# A minibinder at the helices and sheet edge of a nematode lipid-binding protein

The target, a lipid-binding serum glycoprotein N-terminal domain-containing protein from Strongyloidea, is modelled with this sequence: MNNGVHFSIKGAQFGASIKGRLEIGKKIRIARMSGEIKAKSESVNLDVKLVWNDFKFIPTVNMDSNVRVDFTHHLKPLKFLRKEIQKIVTSKVNSEVAKKITEAIEQQVNPRLQKLKEKMISMGYKEYDMEWTVQNNILRVVVKPKR

The starting binder has 68 residues: DYTITTDNATMTISRDRDEDGDEVLRAKIKPKRKDSAEDYIEGLRLAIDFIFEAVEEGLPENIEIEIQ

The two are predicted to dock like this:
Amino acid sequence: MNNGVHFSIKGAQFGASIKGRLEIGKKIRIARMSGEIKAKSESVNLDVKLVWNDFKFIPTVNMDSNVRVDFTHHLKPLKFLRKEIQKIVTSKVNSEVAKKITEAIEQQVNPRLQKLKEKMISMGYKEYDMEWTVQNNILRVVVKPKR
Amino acid sequence: DYTITTDNATMTISRDRDEDGDEVLRAKIKPKRKDSAEDYIEGLRLAIDFIFEAVEEGLPENIEIEIQ
Repeated sequence: MNNGVHFSIKGAQFGASIKGRLEIGKKIRIARMSGEIKAKSESVNLDVKLVWNDFKFIPTVNMDSNVRVDFTHHLKPLKFLRKEIQKIVTSKVNSEVAKKITEAIEQQVNPRLQKLKEKMISMGYKEYDMEWTVQNNILRVVVKPKR
Repeated sequence: DYTITTDNATMTISRDRDEDGDEVLRAKIKPKRKDSAEDYIEGLRLAIDFIFEAVEEGLPENIEIEIQ
């Protein structure tokens, strides 16, 4: 990747016990339930690619995990559907994590980059760009004139 | 050297000179958890904010940022 950021996270784990909520990051949802669905990631590979284009990152995020689900209390009879429920939960978790990361880039990073571009133009640095490279697992950024 | 610490990352700022004697403003950013995308995105935010502040003060000869 010539200009941009690519990082991968392997073996990440999370766990949750849901009494009507699943906590990812700091989001908490409370609902009434007559039992618990416990979810735990067993295998996580997160791949994030940010392609640089004119002071904007275009994100491509892929999350591949395997979420195991257990049932307690009044939800124990659902054990016969465990495999089907695990597929649905895994798909939902993968898409929600990818969505959250994409939203963070688009809502928290890209607006700052656009403001930086505007500021650089106002200061007379219209012909400057940023170069993102990765060397030895270190991301480097250099601010330099356009080529 | 100055160090700025957030909940998700640290940033160490230093001034250095390259082989031609030109001043380089460097920042080394270390996400606190290497298996956390949230911490890495915080590192990107810190890098951008650092560049923004450098531009506001008058762009130095070189800015180099490392995110580890």

The site combines a helical surface of the target, running from Ile101 to Met123, with the neighbouring edge of a sheet around Leu139 to Val143. The binder's first helix lies against the target's helical surface, and its fourth strand pairs with the sheet edge. All structures and outcomes here are computed predictions, not measurements. Each step alters the incumbent, the best design so far, and is judged against it.

## The binder's helix and its flanking loops

Step 1 makes four substitutions in the helix: Y40F, L44P, I51Y and E56V. Binder Tyr40 rests on target Phe7, Leu44 on Trp132, Ile51 on Leu116, Met130 and Val143, and Glu56 on Lys119. Relative to the incumbent, the set is likely to be very detrimental to binding. No reliable pose emerges. Proline probably disrupts the helix, and tyrosine may crowd position 51, but the effects cannot be separated.

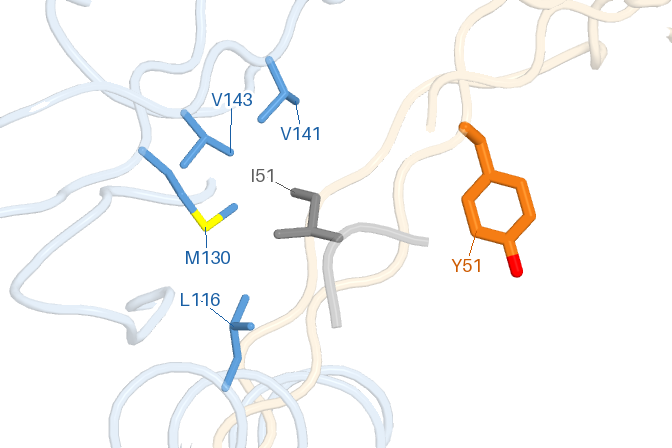
I51Y is laid onto the earlier pose beside target Leu116, Met130, Val141 and Val143, with the old side chain gray, the new one orange and target residues blue. Each close-up shows one of several predicted models, with close polar atoms joined by dashes; the discussion ignores those that don't recur across predictions.

Step 2 pairs I51Q with L59H. Binder Ile51 occupies its hydrophobic patch, while loop residue Leu59 lies against target Tyr125 and Tyr128 and makes a backbone hydrogen bond to Tyr125. With these substitutions, predicted binding is essentially unaffected, and the incumbent stays. Gln51 still meets target Leu116 and Val143, whereas His59 finds no lasting partner. Position 51 apparently tolerates a slim polar side chain, and the loop contacts seem dispensable.

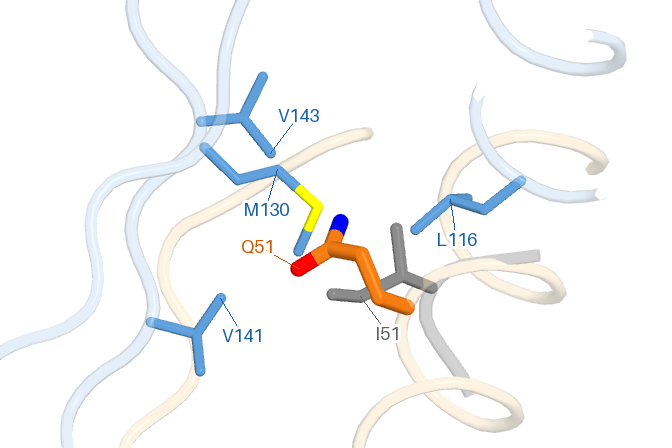
I51Q is shown with target Leu116, Met130, Val141 and Val143.

Step 3 changes the loops on either side of the helix with D35L and G58Q. Binder Asp35 only grazes target Ile9 and Ala12, as Gly58 does Tyr125. The pair greatly weakens predicted binding. The complex cannot be placed with confidence, which such faint contacts do not explain. Aspartate and glycine often shape helix ends and turns, so the cost may lie within the binder.

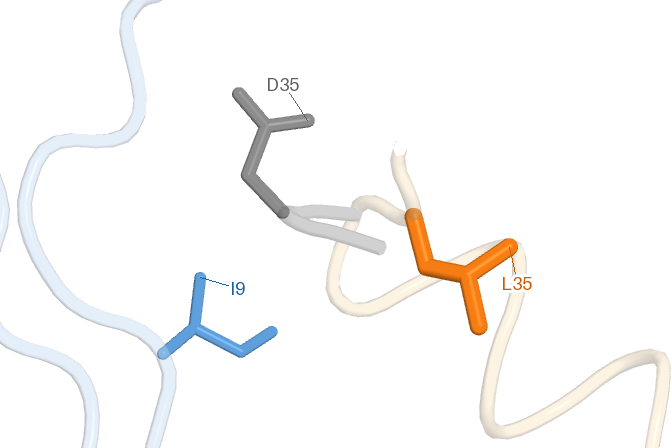
D35L is shown near target Ile9.

Step 4 combines I41T and I51F. Binder Ile41 leans on target Ile105, and Ile51 on Leu116, Met130 and Val143. In silico, the pair should lower affinity sharply. Again there is no dependable pose. Threonine offers less nonpolar surface than isoleucine, and a ring may be too bulky at 51, although neither aromatic residue has been tried there alone.

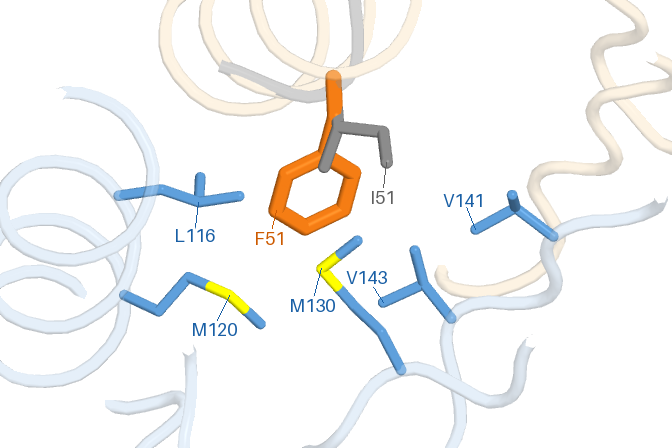
I51F is laid onto the earlier pose among target Leu116, Met120, Met130, Val141 and Val143.

## The sheet edge and the adjoining helix face

Step 5 introduces A37G, D49E, E64I and E66R. In the helix, binder Ala37 contacts target Ile101 and Asp49 forms a salt bridge with Arg112. In the strand, Glu64 brushes target Val141 and Val142, while Glu66 lies on Ile138 and pairs with Arg140. The combination is likely to be detrimental to binding. Its pose is uncertain. Arginine at 66 would replace attraction to target Arg140 with repulsion, and glycine may loosen the helix.

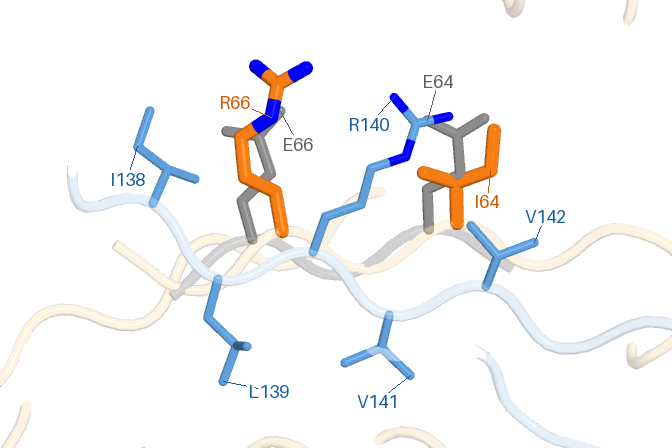
E66R and E64I are shown along target Ile138 to Val142.

Step 6 makes L59V and I67L. Binder Leu59 touches target Tyr125 and Tyr128, and Ile67 meets Leu139 through both backbone and side chain. Modelled binding is about unchanged, so neither substitution is kept. Leu67 reproduces the contacts of isoleucine. Val59 lets go of the tyrosines, again suggesting that they contribute little.

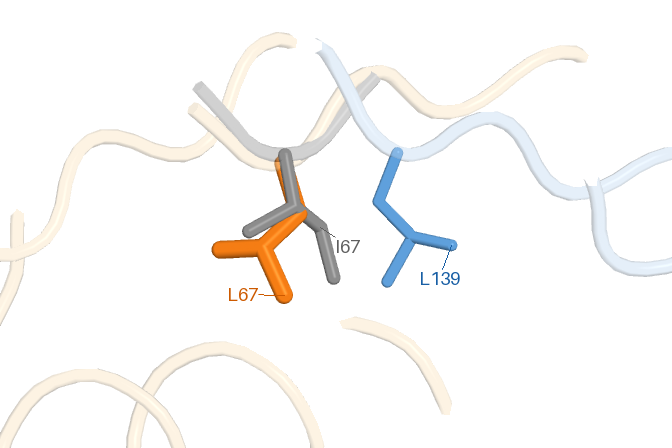
I67L is shown beside target Leu139.

Step 7 brings F52Y, P60N, I63V and E66D. Binder Phe52 lies across target Lys115, Leu116 and Lys119. Pro60 has no stable partner, Ile63 skims target Val141 to Val143, and Glu66 contacts Ile138 and Arg140. Together these substitutions greatly strengthen predicted binding, and all four enter the incumbent.

Tyr52 and Asp66 keep their predecessors' partners, and Asn60 just reaches target Arg147. Val63 gains a backbone hydrogen bond with target Val143, while binder Leu59 and Asn62 now meet Pro145 and Lys144. Removing proline may let the strand pair further along the sheet, and a tyrosine hydroxyl suits the lysine-lined rim, but no substitution can be credited individually.

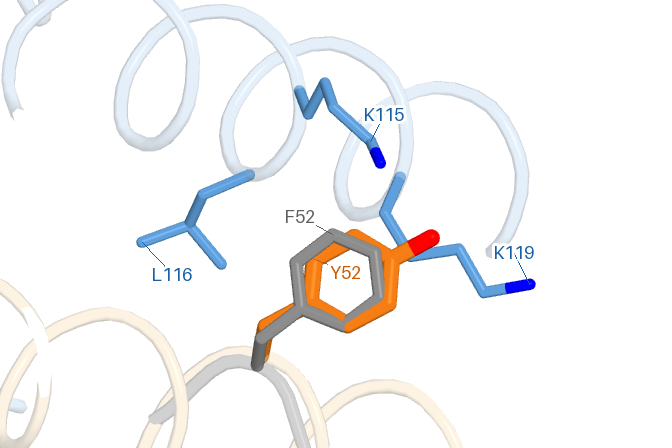
F52Y is shown against target Lys115, Leu116 and Lys119.

Step 8 applies D49E, I51V, G58S and E61M. Binder Asp49 pairs with target Arg112, and Ile51 now contacts Leu116, Val141 and Val143. Gly58 lightly touches target Met123, Tyr125 and Arg147, and Glu61 grazes Pro145. In silico, the set should lower affinity substantially. Glu49 retains the salt bridge, but Val51 trades its partners for target Met130, and Met61 makes no persistent contact. The cause is unresolved, though both replacements of Gly58 belong to poor variants, hinting that this turn needs glycine's flexibility.

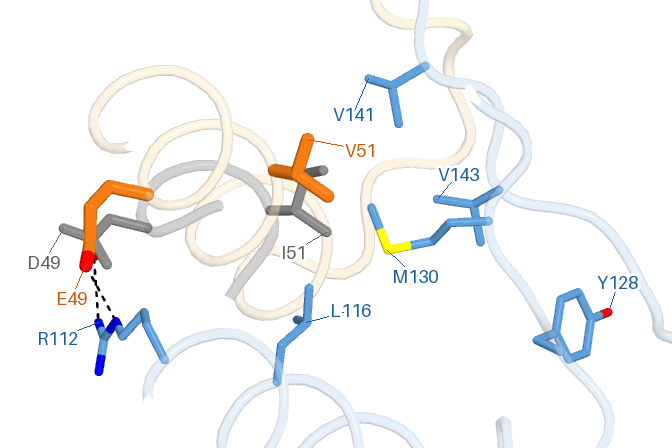
I51V and D49E are shown with target Arg112, Leu116, Met130, Val141 and Val143.

Step 9 takes I51V with E61A. As before, binder Ile51 sits on target Leu116, Val141 and Val143, and Glu61 is at the fringe by Pro145. Relative to the incumbent, the pair is likely to benefit binding, and both substitutions are carried forward.

Val51 holds target Leu116 and Val143. Ala61 now makes the backbone hydrogen bond with Val143, and binder Val63 pairs with Val141 instead, so the strand has slipped by two residues. Binder Asp18 also gains a salt bridge to target Lys144. Smaller side chains may make room for this register. Evidently I51V need not be harmful, and the previous loss probably involves its companions.

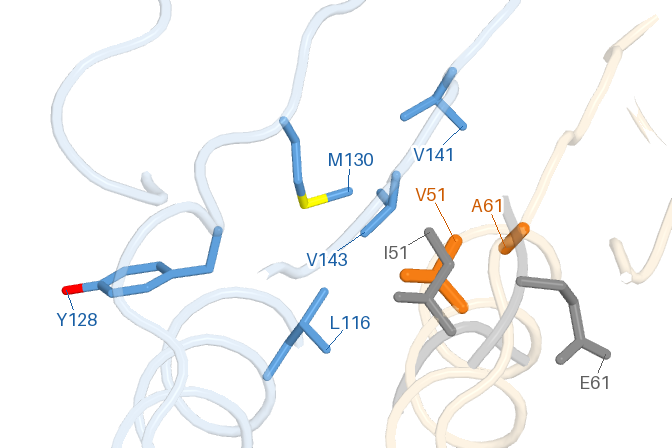
I51V and E61A are shown with target Leu116, Tyr128, Met130, Val141 and Val143.

Step 10 combines K34L and A61L. Binder Lys34, in a loop, has only glancing contact with target Ile9, while Ala61 pairs with the backbone of Val143. Predicted binding suffers badly. Leu34 remains peripheral, but Leu61 loses the backbone pairing, and binder Asp18 and Asn60 release target Lys144. Like methionine earlier, leucine may be too large to let this end of the strand settle, although K34L could share the blame.

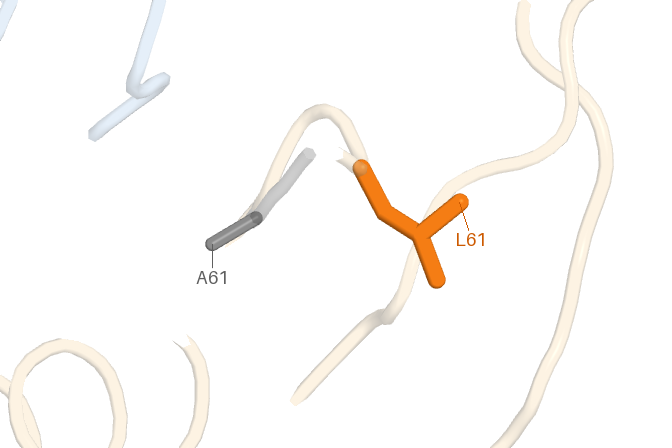
A61L is shown with the old binder laid onto the new pose and no target residue near enough to draw.

## Around target Trp132 and Arg140

Step 11 makes K34N and L44Q. Binder Lys34 grazes target Ile9, and Leu44 rests on Trp132. The pair markedly weakens predicted binding. Asn34 is as marginal as lysine. Gln44 loses the tryptophan and only brushes target Phe7, Leu50, Ile105, Val109 and Leu139. Burying an amide among these nonpolar residues probably costs hydration without repaying it in hydrogen bonds.

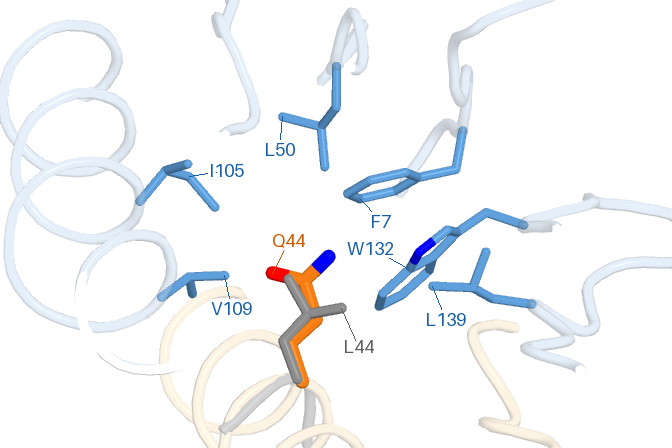
L44Q is shown among target Phe7, Leu50, Ile105, Val109, Trp132 and Leu139.

Step 12 tries I48E and D66L. Binder Ile48 contacts target Arg112, Leu113 and Trp132, while Asp66, in the shifted strand, merely skims Asn137 and Ile138. In silico, these substitutions should lower affinity steeply. Leu66 stays at the margin. Glu48 lies against target Val109, Arg112 and Leu113, but loses Trp132 and forms no salt bridge. An uncompensated charge in a nonpolar setting is the likeliest cause, despite the nearby arginine.

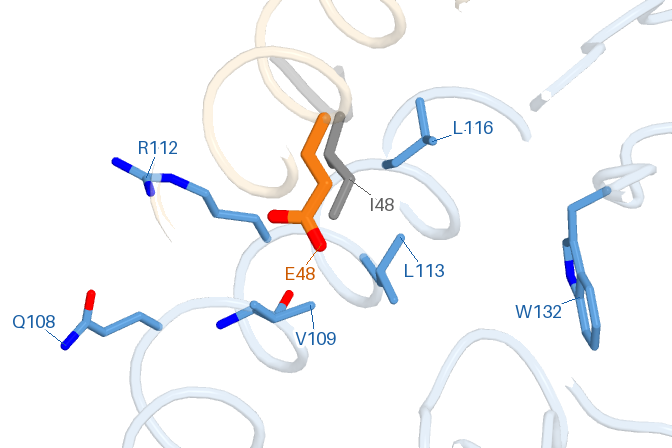
I48E is shown with target Val109, Arg112, Leu113, Leu116 and Trp132.

Step 13 pairs N62D with I67L. Binder Asn62 lightly touches target Arg140 to Val142. Ile67 contacts target Val134 and Asn137 to Leu139, with a backbone hydrogen bond to Asn137. The pair is likely to be beneficial for binding, and it becomes part of the incumbent.

Asp62 lies on target Val142 and takes over the salt bridge to Arg140 from binder Glu64. Leu67 keeps the backbone bond and its partners other than target Ile138. The acid may be better placed at 62, especially as I67L made no evident difference earlier, but that was in another register and does not isolate N62D.

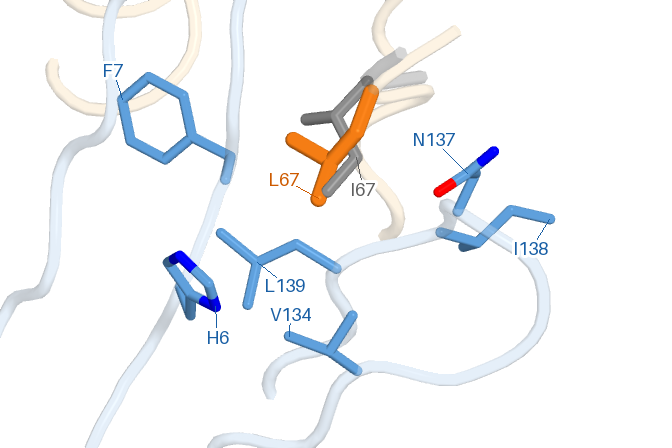
I67L is shown with target Phe7, Val134, Asn137, Ile138 and Leu139.

Step 14 makes L44V and I65M. Binder Leu44 rests on target Trp132, and Ile65 meets Leu139 by side chain and backbone. Computed binding is practically unaffected, and the incumbent stands. Both new residues preserve those contacts. Set beside the proline and glutamine variants, valine suggests that position 44 needs a nonpolar residue compatible with the helix more than an exact size.

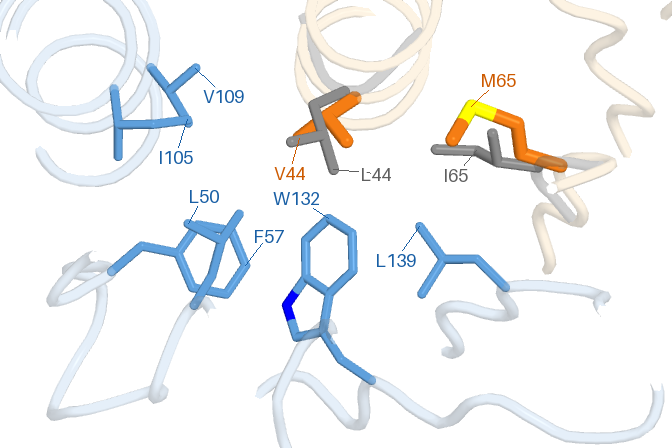
L44V and I65M are shown with target Leu50, Phe57, Ile105, Val109, Trp132 and Leu139.

Step 15 introduces K34Y, L44Q, Y52L and D62A. Binder Lys34 is near target Ile9, Leu44 is on Trp132, Tyr52 spans Lys115, Leu116 and Lys119, and Asp62 contacts Arg140 and Val142. The set severely weakens predicted binding. Tyr34 adds no contact, Gln44 again loses the tryptophan, and Leu52 no longer reaches target Lys115. Ala62 gives up the salt bridge, which returns to binder Glu64. The buried glutamine is a recurring suspect, but it has always accompanied a change at 34.

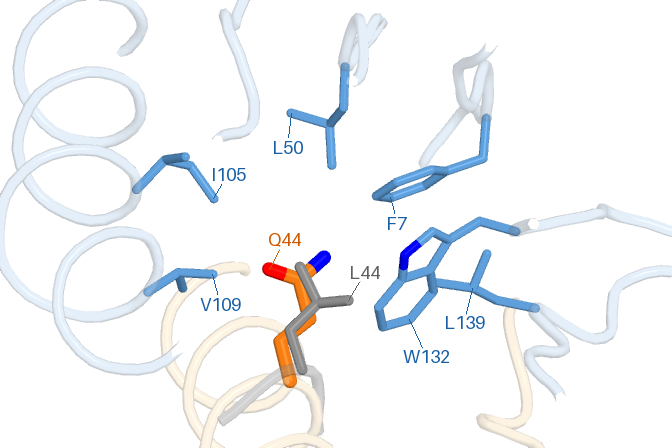
L44Q is shown surrounded by target Phe7, Leu50, Ile105, Val109, Trp132 and Leu139.

## The outer strands and the margins of the interface

Step 16 places Y2E and T12V in the binder's first and second strands, where neither Tyr2 nor Thr12 has a regular target partner. In silico, the pair should not appreciably alter affinity, and it is not retained. The new residues also make no stable contact, which probably explains the indifference.

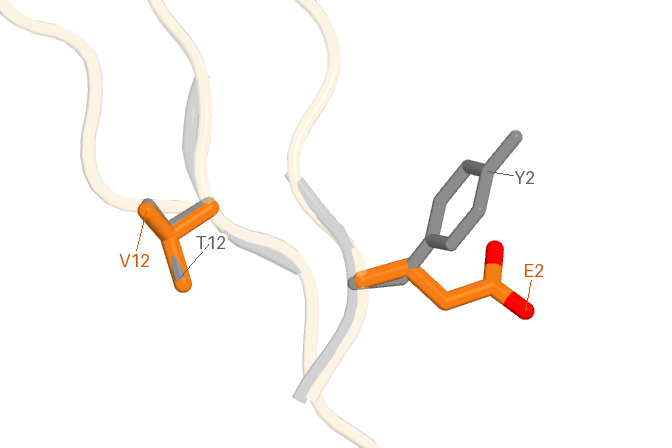
Y2E and T12V are shown with no target residue close enough to draw.

Step 17 restores the starting residues with V51I and L67I. Binder Val51 contacts target Leu116 and Val143, and Leu67 contacts Val134, Asn137 and Leu139. Relative to the incumbent, the reversal is likely neutral for binding, so valine and leucine remain. The isoleucines keep these partners, and Ile67 adds target Ile138. This points indirectly to E61A and N62D as the more useful halves of steps 9 and 13.

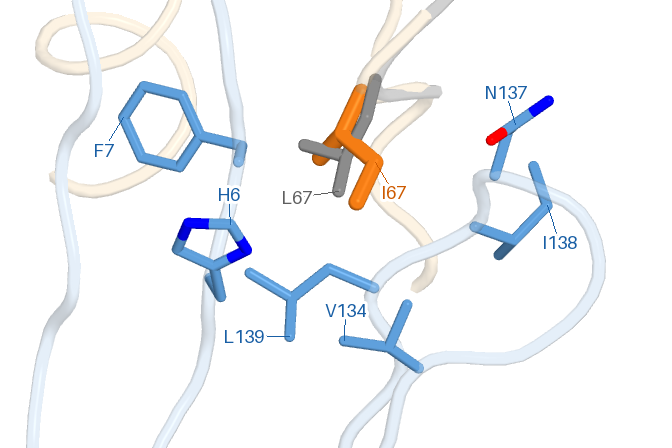
L67I is shown with target Phe7, Val134, Asn137, Ile138 and Leu139.

Step 18 makes D49N, D62E, E64Q and I65Q. Binder Asp49 and Asp62 form salt bridges with target Arg112 and Arg140, respectively. Glu64 lies on target Ile138 and Arg140, and Ile65 pairs with Leu139. Predicted binding is roughly unaffected, and the incumbent is kept.

Asn49 hydrogen-bonds to target Arg112, but the three altered strand residues lose their regular contacts. The pose shifts, bringing binder Asp22, Glu23 and Val24 to target Pro145, Tyr128 and Lys144. These contacts may compensate, so the result does not show that the strand is dispensable in the incumbent's pose.

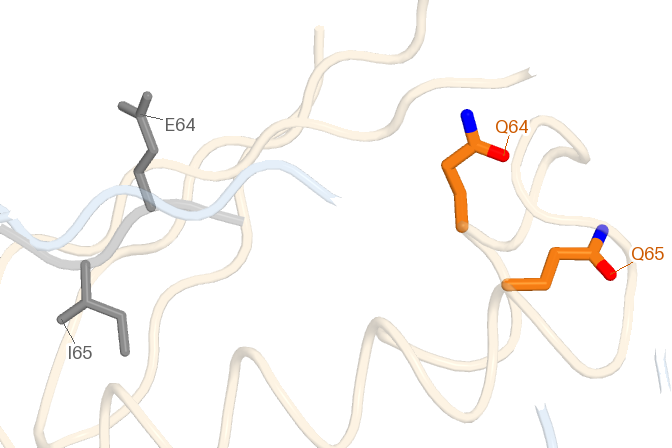
E64Q and I65Q are shown with the old binder laid onto the new pose and no target residue within drawing distance.

## The complete interface

The best design overall comes from step 13: DYTITTDNATMTISRDRDEDGDEVLRAKIKPKRKDSAEDYIEGLRLAIDFVYEAVEEGLNADVEIDLQ

It carries I51V, F52Y, P60N, E61A, N62D, I63V, E66D and I67L. Its interface is modelled with confidence, and its predicted binding is far better than that of the starting binder.

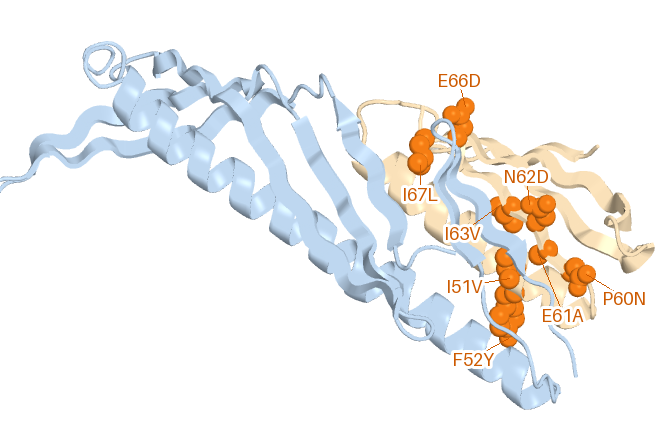
The whole final complex is shown with the target pale blue, the binder pale orange and the side chains that differ from the start as orange spheres.

Because the substitutions come in groups, preferences at single positions remain inferences. On the binder's helix, the predictions favor a nonpolar core: leucine or valine at 44 and isoleucine at 48 against target Trp132 and Leu113, with valine or isoleucine at 51 against Leu116 and Val143. At the rim, they favor Tyr52 across target Lys115 and Lys119, with Asp49 and Glu56 facing Arg112 and Lys119.

At the sheet edge, they favor a proline-free strand whose residues 61, 63, 65 and 67 bond to the backbone of target Val143, Val141, Leu139 and Asn137. Alanine suits 61, aliphatic side chains suit 63 and 67, isoleucine or methionine suits 65, and aspartate at 62 complements target Arg140.

The predictions argue against proline or glutamine at binder position 44, a charge at 48, aromatic rings at 51 and bulk at 61. They also favor leaving Lys34, Asp35 and Gly58 alone: these residues make little contact with the target, yet every variant that replaces one is predicted to bind much more weakly.